# Edits to a minibinder against ribosomal protein uL23

The target is the bacterial large ribosomal subunit protein uL23.

Target sequence: MRGTLVLLRPVITERSMTETGSGRYTFEVIKDATKQEIAAAVAEAFKVDVVDVNTMTVRGKERRLGRRIGRRPDWKKAIVTIAEGQKIERYFVEGV

Starting binder sequence: SEEEEKEELVEMLYKVAEKIEKIPVEDYEEVAKAQGAPGISKEEMARMLRRLAELIKKQGLKAAEYALDLEFQARMFLVYLKQKEQ

Predicted complex (target, then binder):
């Protein structure tokens, strides 16, 4: 087994969809992903020019499990800015 | 143009389907698990991608809107395959 999948899924929220109007697209990525790896993966997957990548760790939500308290694992989010005039098609379909 | 986008998507889907059938099953399964599809065999994934490509050819890009997860999965396999060429 070889190859590291960097991008896991698109992150679709009201905020992330609003940011697509400014050329910013949000993804969940593996914890060990570097900004360079994320940029390369987005560029290859969607055939766009990536200008910037911002990453942040999102703290997992606390939840109760009976008499115990557990926490979902932390996950890594990347906001990818693509070149002006480009877009990632079908990132999310608004309305049907 | 929309016709160019359609042709590129169809070509990508067929290309990924063909290459998925050739990769080791262990490599396929790791990518599929990361993408939330651990129970779909590589042969089944290839059939789904080809079917989607055929629907897009017949119905246009609108058909892709009903299969966004499958399109995303195909793009992740494309990235994986590119890495293997290194």
């Amino acid at each position: 087994m070889r190859g590291t999948l960097v991008l896991l899924r698109p992150v679709i929220t009201e905020r992330s969809m609003t940011e697509t109007g400014s050329g910013r697209y949000t993804f969940e990525v593996i914890k060990d992903a570097t900004k360079q790896e994320i940029a390369a993966a987005v560029a290859e997957a969607f055939k766009v020019d990536v200008v910037d990548v911002n990453t942040m760790t999102v703290r997992g939500k606390e939840r109760r499990l009976g008499r115990r308290i557990g926490r979902r694992p932390d996950w890594k989010k990347a906001i990818v800015t693509i070149a002006e005039g480009q877009k990632i098609e079908r990132y999310f379909v608004e309305g049907v | 143009s929309e016709e160019e986008e359609k042709e590129e998507l169809v070509e990508m889907l067929y290309k990924v389907a063909e290459k998925i059938e050739k990769i080791p099953v262990e490599d396929y399964e790791e990518v599929a698990k990361a993408q939330g599809a651990p129970g779909i065999s590589k042969e089944e994934m290839a059939r789904m991608l080809r079917r989607l490509a055929e629907l897009i050819k017949k119905q246009g890009l609108k058909a892709a809107e009903y299969a966004l997860d499958l399109e995303f999965q195909a793009r992740m396999f494309l990235v994986y395959l590119k890495q293997k060429e290194q």

All structures and changes in binding described here come from computation, not from measurement.

## Glu71→Lys/Phe72→Ile

Glu71→Lys/Phe72→Ile lowers computed binding relative to the starting design, the initial reference. In that design's helix 5, Glu71 forms a salt bridge with target Arg90, and Phe72 lies against target Leu8, Arg9, Pro10, Phe27 and Phe46. The mutant cannot be placed reliably. Charge reversal and loss of the ring are both plausible causes.

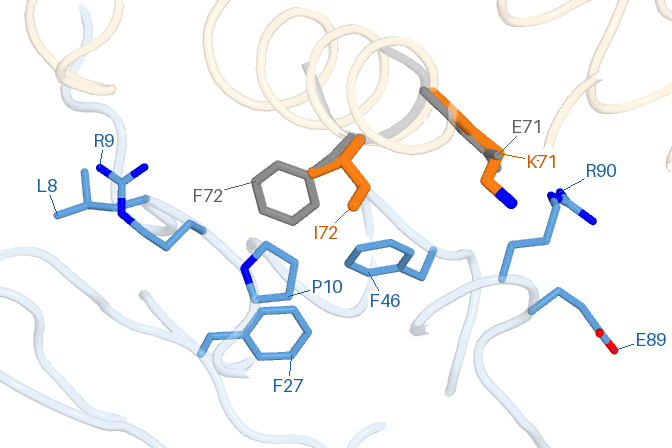
Glu71→Lys/Phe72→Ile overlaid on the reference pose near target Phe27, Phe46 and Arg90, with old side chains gray, new ones orange and target residues blue. The close-ups each come from a single predicted structure, whose polar contacts are dashed; some don't hold up in repeat predictions, and the text doesn't count them.

## Glu71→Tyr/Arg75→Val

With Glu71→Tyr/Arg75→Val, the modelled interaction gets weaker. In the reference, binder Arg75 touches target Ala45 and Phe46 and hydrogen-bonds to the Ala45 backbone. A valine side chain cannot make that bond, nor can tyrosine replace Glu71's salt bridge, though the mutant's pose is too uncertain to check.

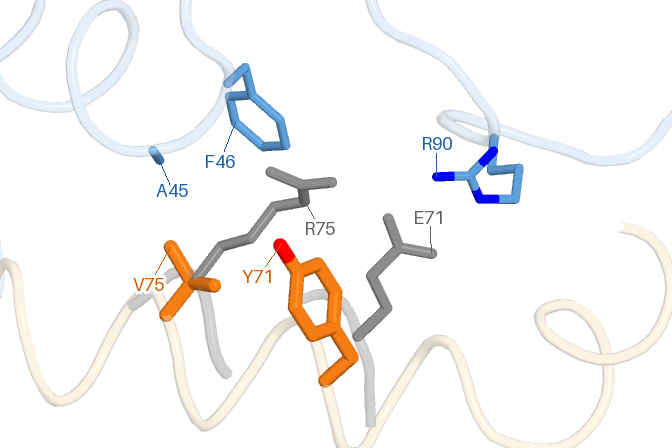
Glu71→Tyr/Arg75→Val overlaid on the reference pose, with target Ala45, Phe46 and Arg90.

## Glu5→Arg/Tyr66→Ile/Lys82→Tyr

Glu5→Arg/Tyr66→Ile/Lys82→Tyr gives a predicted loss. Originally, binder Glu5 in helix 1 pairs with target Arg90 despite the nearby negative Glu89, Tyr66 grazes target Val96, and Lys82 meets target Glu44. No dependable pose emerges, but giving up complementary charges at positions 5 and 82 may contribute.

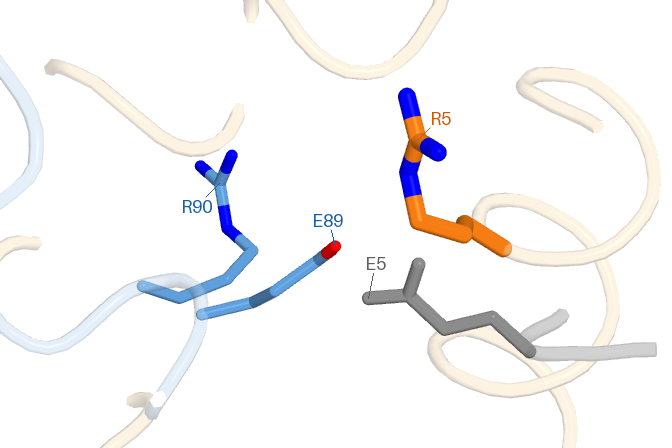
Glu5→Arg beside target Glu89 and Arg90.

## Ile23→Leu/Ala34→Leu

Predicted affinity is much higher with Ile23→Leu/Ala34→Leu. Binder loop position 23 makes no lasting target contact with either residue. In helix 2, Ala34 only brushes the target, whereas Leu34 rests on target Leu5 and makes a backbone hydrogen bond to Arg9. Binder Met76 also gains contact with target Phe46. Better hydrophobic filling at position 34 is the likelier explanation, although neither edit is tested alone. This mutant becomes the reference.

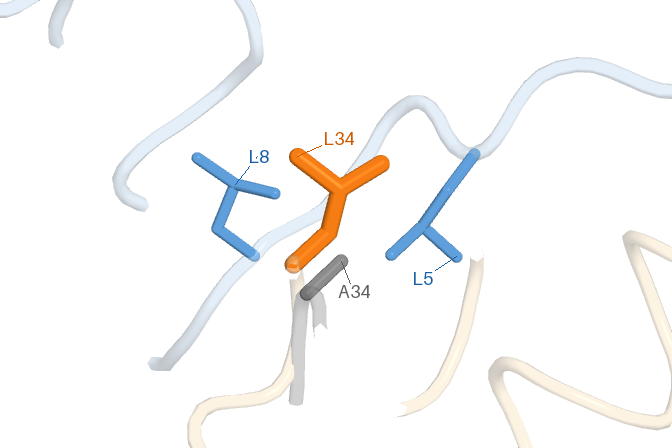
Ala34→Leu with target Leu5 and Leu8.

## Asp27→Ile/Glu30→Gly

Computed binding drops sharply with Asp27→Ile/Glu30→Gly, and the pose becomes uncertain. Neither original residue touches the target consistently, so contacts do not explain the loss. Glycine may destabilize binder helix 2, which holds both positions.

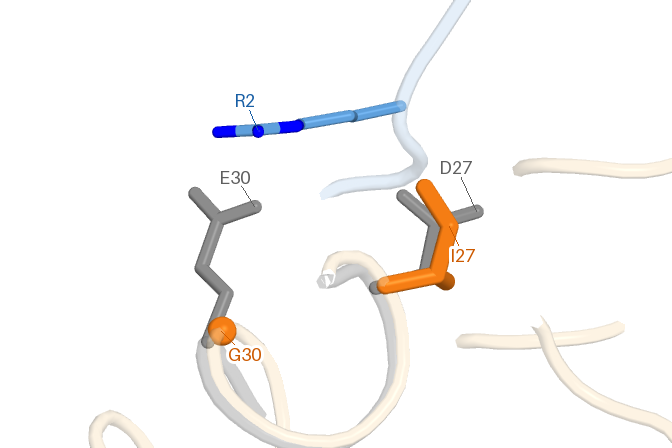
Asp27→Ile/Glu30→Gly overlaid on the reference pose, with target Arg2.

## Pro38→Asp

Pro38→Asp makes the modelled interaction stronger. This binder loop position has no persistent target contact before or after. Elsewhere, binder Leu34 gains target Leu8, while Val31 loses target Leu5. The effect is presumably indirect, perhaps through loop flexibility, and the edit is carried forward.

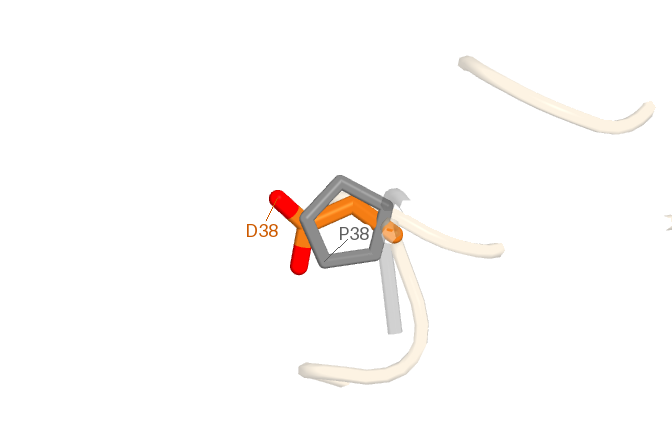
Pro38→Asp, with no target residue near enough to draw.

## Gly36→Arg/Gln73→Asn/Leu78→Trp

Gly36→Arg/Gln73→Asn/Leu78→Trp yields a predicted gain. In the binder loop, Arg36 lies against target Arg9 despite their like charges, where glycine hardly reached it. In helix 5, previously unengaged positions now meet the target: Asn73 skims Leu8, and Trp78 contacts and hydrogen-bonds to Glu44. Binder Val31 regains target Leu5, while Met76 loses it and Gln35 loses its hydrogen bonds to the target backbone. The added contact surface may outweigh these losses, but no single edit can be credited. All three enter the reference.

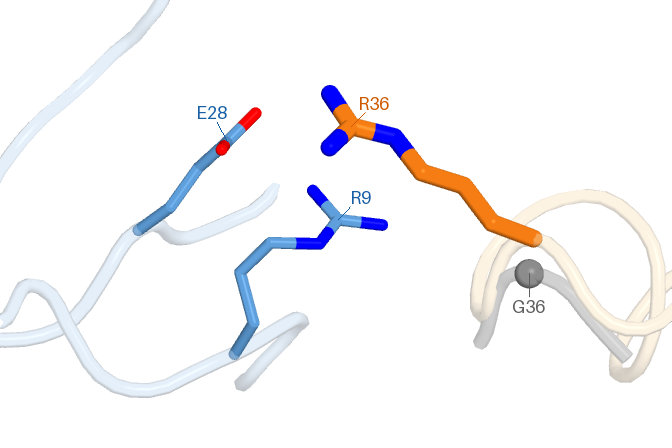
Gly36→Arg with target Arg9 and Glu28.

## Val79→Ser

Val79→Ser causes a large predicted loss. Binder Val79 sits against Ala41, Glu44 and Ala45 on a target helix, whereas serine touches target Thr4 instead. Binder Leu34 also loses its backbone bond to target Arg9. A small polar side chain probably covers this alanine-rich surface poorly.

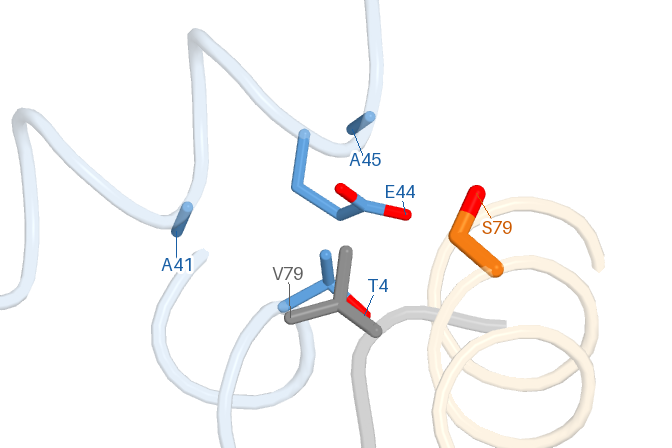
Val79→Ser with target Thr4, Ala41, Glu44 and Ala45.

## Glu65→Arg/Arg75→Lys

The modelled interaction gets much weaker with Glu65→Arg/Arg75→Lys. Glu65, in binder helix 4, contacts target Arg90 and Val93, while arginine only skirts the target's tail. Lys75 keeps target Phe46 but loses Ala45 and its backbone hydrogen bond. Either that bond or the acid near Arg90 could be the important loss.

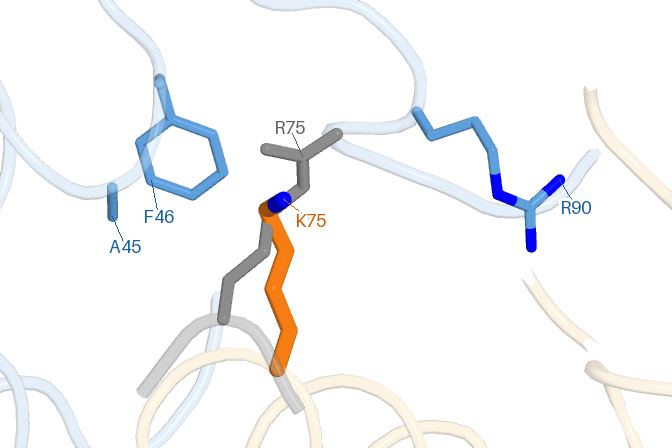
Arg75→Lys with target Ala45, Phe46 and Arg90.

## Phe72→Leu/Gln83→Met

For Phe72→Leu/Gln83→Met, predicted affinity is far lower, and no reliable pose is found. Binder Gln83 has only marginal contact with the target's N-terminus, so suspicion falls on position 72. Like isoleucine earlier, leucine may not fill the site around target Phe27 and Phe46.

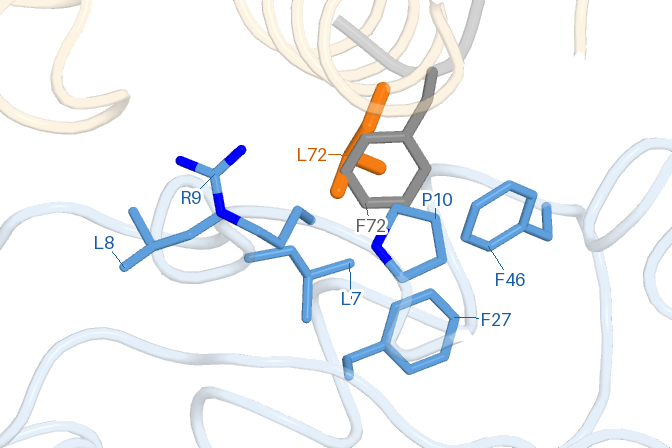
Phe72→Leu with target Leu8, Pro10, Phe27 and Phe46.

## Leu68→Trp

Leu68→Trp sends computed binding steeply down. Leu68, in binder helix 5, fits against target Arg90, Phe92 and Val93. Tryptophan reaches target Pro10 and Tyr91 but gives up Arg90, and binder Ala64, Glu65 and Phe72 lose target Arg90, Val93 and Leu8, respectively. The bulky ring appears to disturb its neighbors' fit.

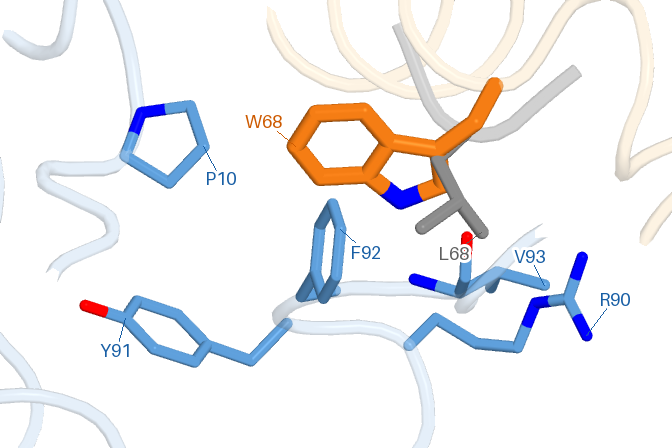
Leu68→Trp with target Pro10, Arg90, Tyr91, Phe92 and Val93.

## Leu61→Phe/Phe72→Tyr

A large predicted loss follows Leu61→Phe/Phe72→Tyr. In binder helix 4, Phe61 makes fuller contact with target Arg90 than leucine did, but Tyr72 loses target Leu8 and Phe27. Binder Gln35 recovers its hydrogen bonds to the target backbone, evidently without compensating. The added hydroxyl may not suit the largely nonpolar site, though Phe61 could share responsibility.

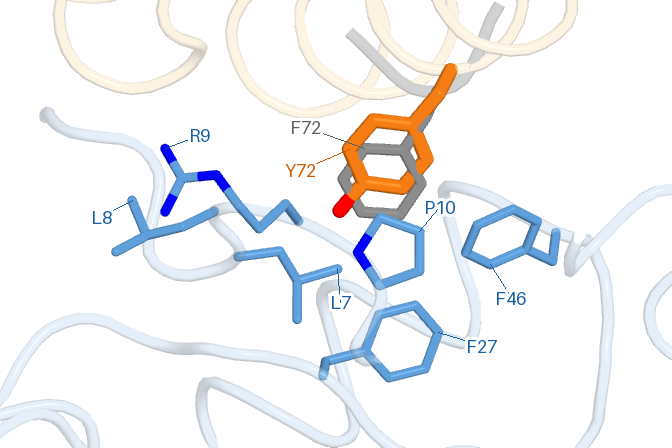
Phe72→Tyr with target Leu8, Pro10, Phe27 and Phe46.

## Leu9→Tyr

Leu9→Tyr greatly weakens the modelled interaction and leaves the pose unresolved. Leu9, in binder helix 1, has only glancing contact with target Arg90, which explains little. The larger ring might disrupt the binder's own helix packing.

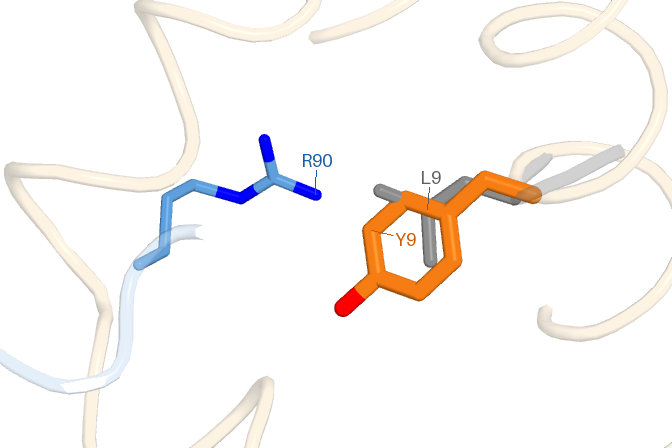
Leu9→Tyr overlaid on the reference pose, with target Arg90.

## Arg36→Trp/Tyr80→Ser

With Arg36→Trp/Tyr80→Ser, computed binding falls substantially. In the reference, binder Arg36 leans on target Arg9, and Tyr80 in helix 5 covers target Thr4. Serine offers much less surface and tryptophan changes the loop's bulk and charge, but without a trustworthy pose the cause stays open.

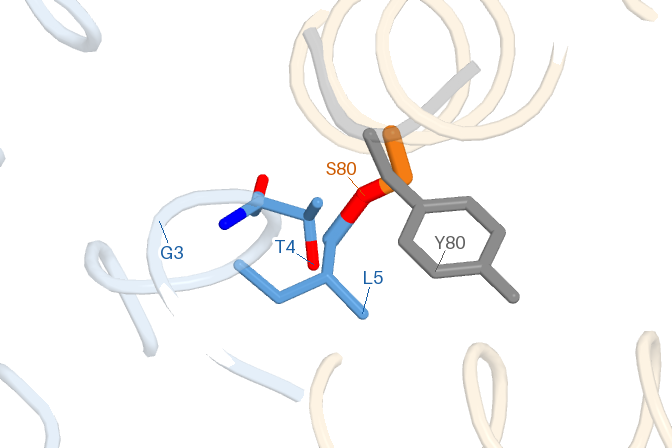
Arg36→Trp/Tyr80→Ser, shown at position 80 with target Gly3, Thr4 and Leu5.

## Leu61→Glu

Predicted affinity is much lower with Leu61→Glu. Binder Glu61 forms a salt bridge with target Arg90, which leucine scarcely touched, so the contacts do not account for the result. Binder Glu5 and Glu71 already pair with that arginine in the reference, and another acid may add little.

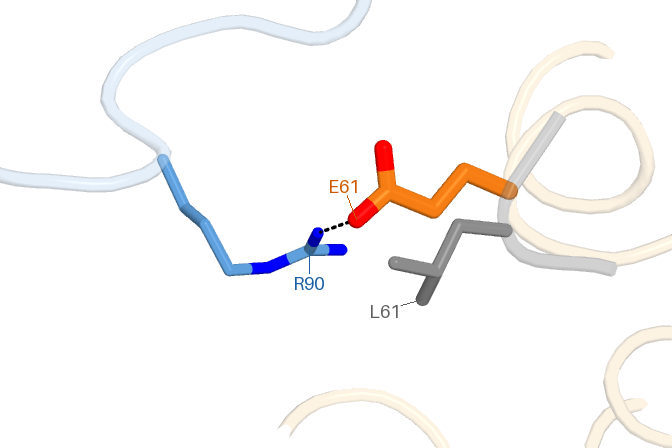
Leu61→Glu with target Arg90, the old binder overlaid on the new pose.

## Ala64→Gly

Ala64→Gly produces a marked predicted loss. Ala64, in binder helix 4, nestles against target Arg90, which glycine hardly contacts. Binder Leu68 loses Arg90 too, and Leu34 and Arg36 lose their hold on target Arg9, although Arg36 gains a salt bridge with target Glu28. The methyl group probably supports both local packing and the helix.

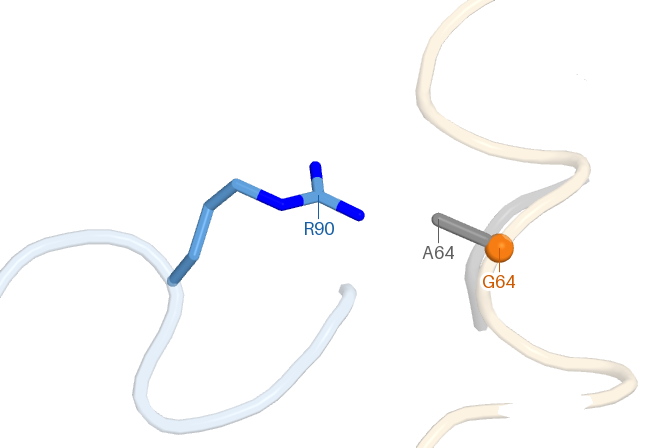
Ala64→Gly with target Arg90, the old binder overlaid on the new pose.

## Gln35→Met/Glu71→Asp

Computed binding goes down heavily with Gln35→Met/Glu71→Asp. Binder Gln35 contacts target Leu5 and Glu71 pairs with target Arg90, but neither replacement keeps a stable contact, and the binder shifts on the target. Aspartate retains the charge yet may be too short for the salt bridge. The contribution of Met35 cannot be separated.

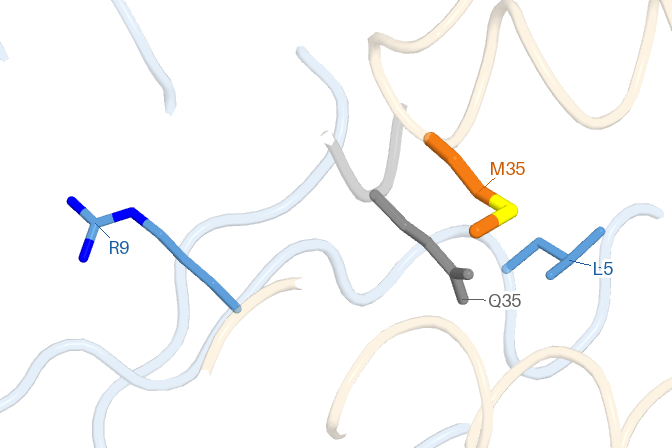
Gln35→Met with target Leu5 and Arg9.

## The best design and what the target favors

The best design carries Ile23→Leu/Ala34→Leu/Gly36→Arg/Pro38→Asp/Gln73→Asn/Leu78→Trp. Its predicted binding is much stronger than that of the starting design, and its interface is modelled with confidence.

Final binder sequence: SEEEEKEELVEMLYKVAEKIEKLPVEDYEEVAKLQRADGISKEEMARMLRRLAELIKKQGLKAAEYALDLEFNARMFWVYLKQKEQ

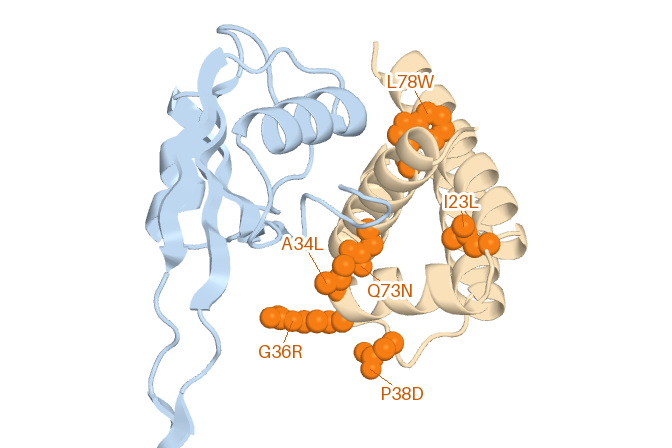
The final complex, with the target pale blue, the binder pale orange and side chains that differ from the start as orange spheres.

The predictions favor closely fitted hydrophobic side chains along binder helix 5: Leu68 against target Phe92 and Val93, Phe72 against Phe27 and Phe46, and Val79 against Ala41 and Ala45. Around target Arg90, they favor small Ala64 and glutamates at binder positions 5, 65 and 71. Binder Arg75 supplies a hydrogen bond to the target's Ala45 backbone.

Predicted gains accompany extensions of this core, with binder Leu34 on target Leu5 and Leu8, Arg36 on target Arg9, and Trp78 on target Glu44. These preferences, like those for Phe72, Arg75 and the glutamates, rest on combined edits. Asp38 helps on its own without steady target contact.

The predictions argue against tryptophan at binder position 68, tyrosine at 9, serine at 79, glycine at 64 and an extra acid at 61. Less directly, they discourage replacing Phe72 or shortening or reversing the acids near target Arg90. A new contact does not ensure a predicted gain, and the existing fit is best preserved.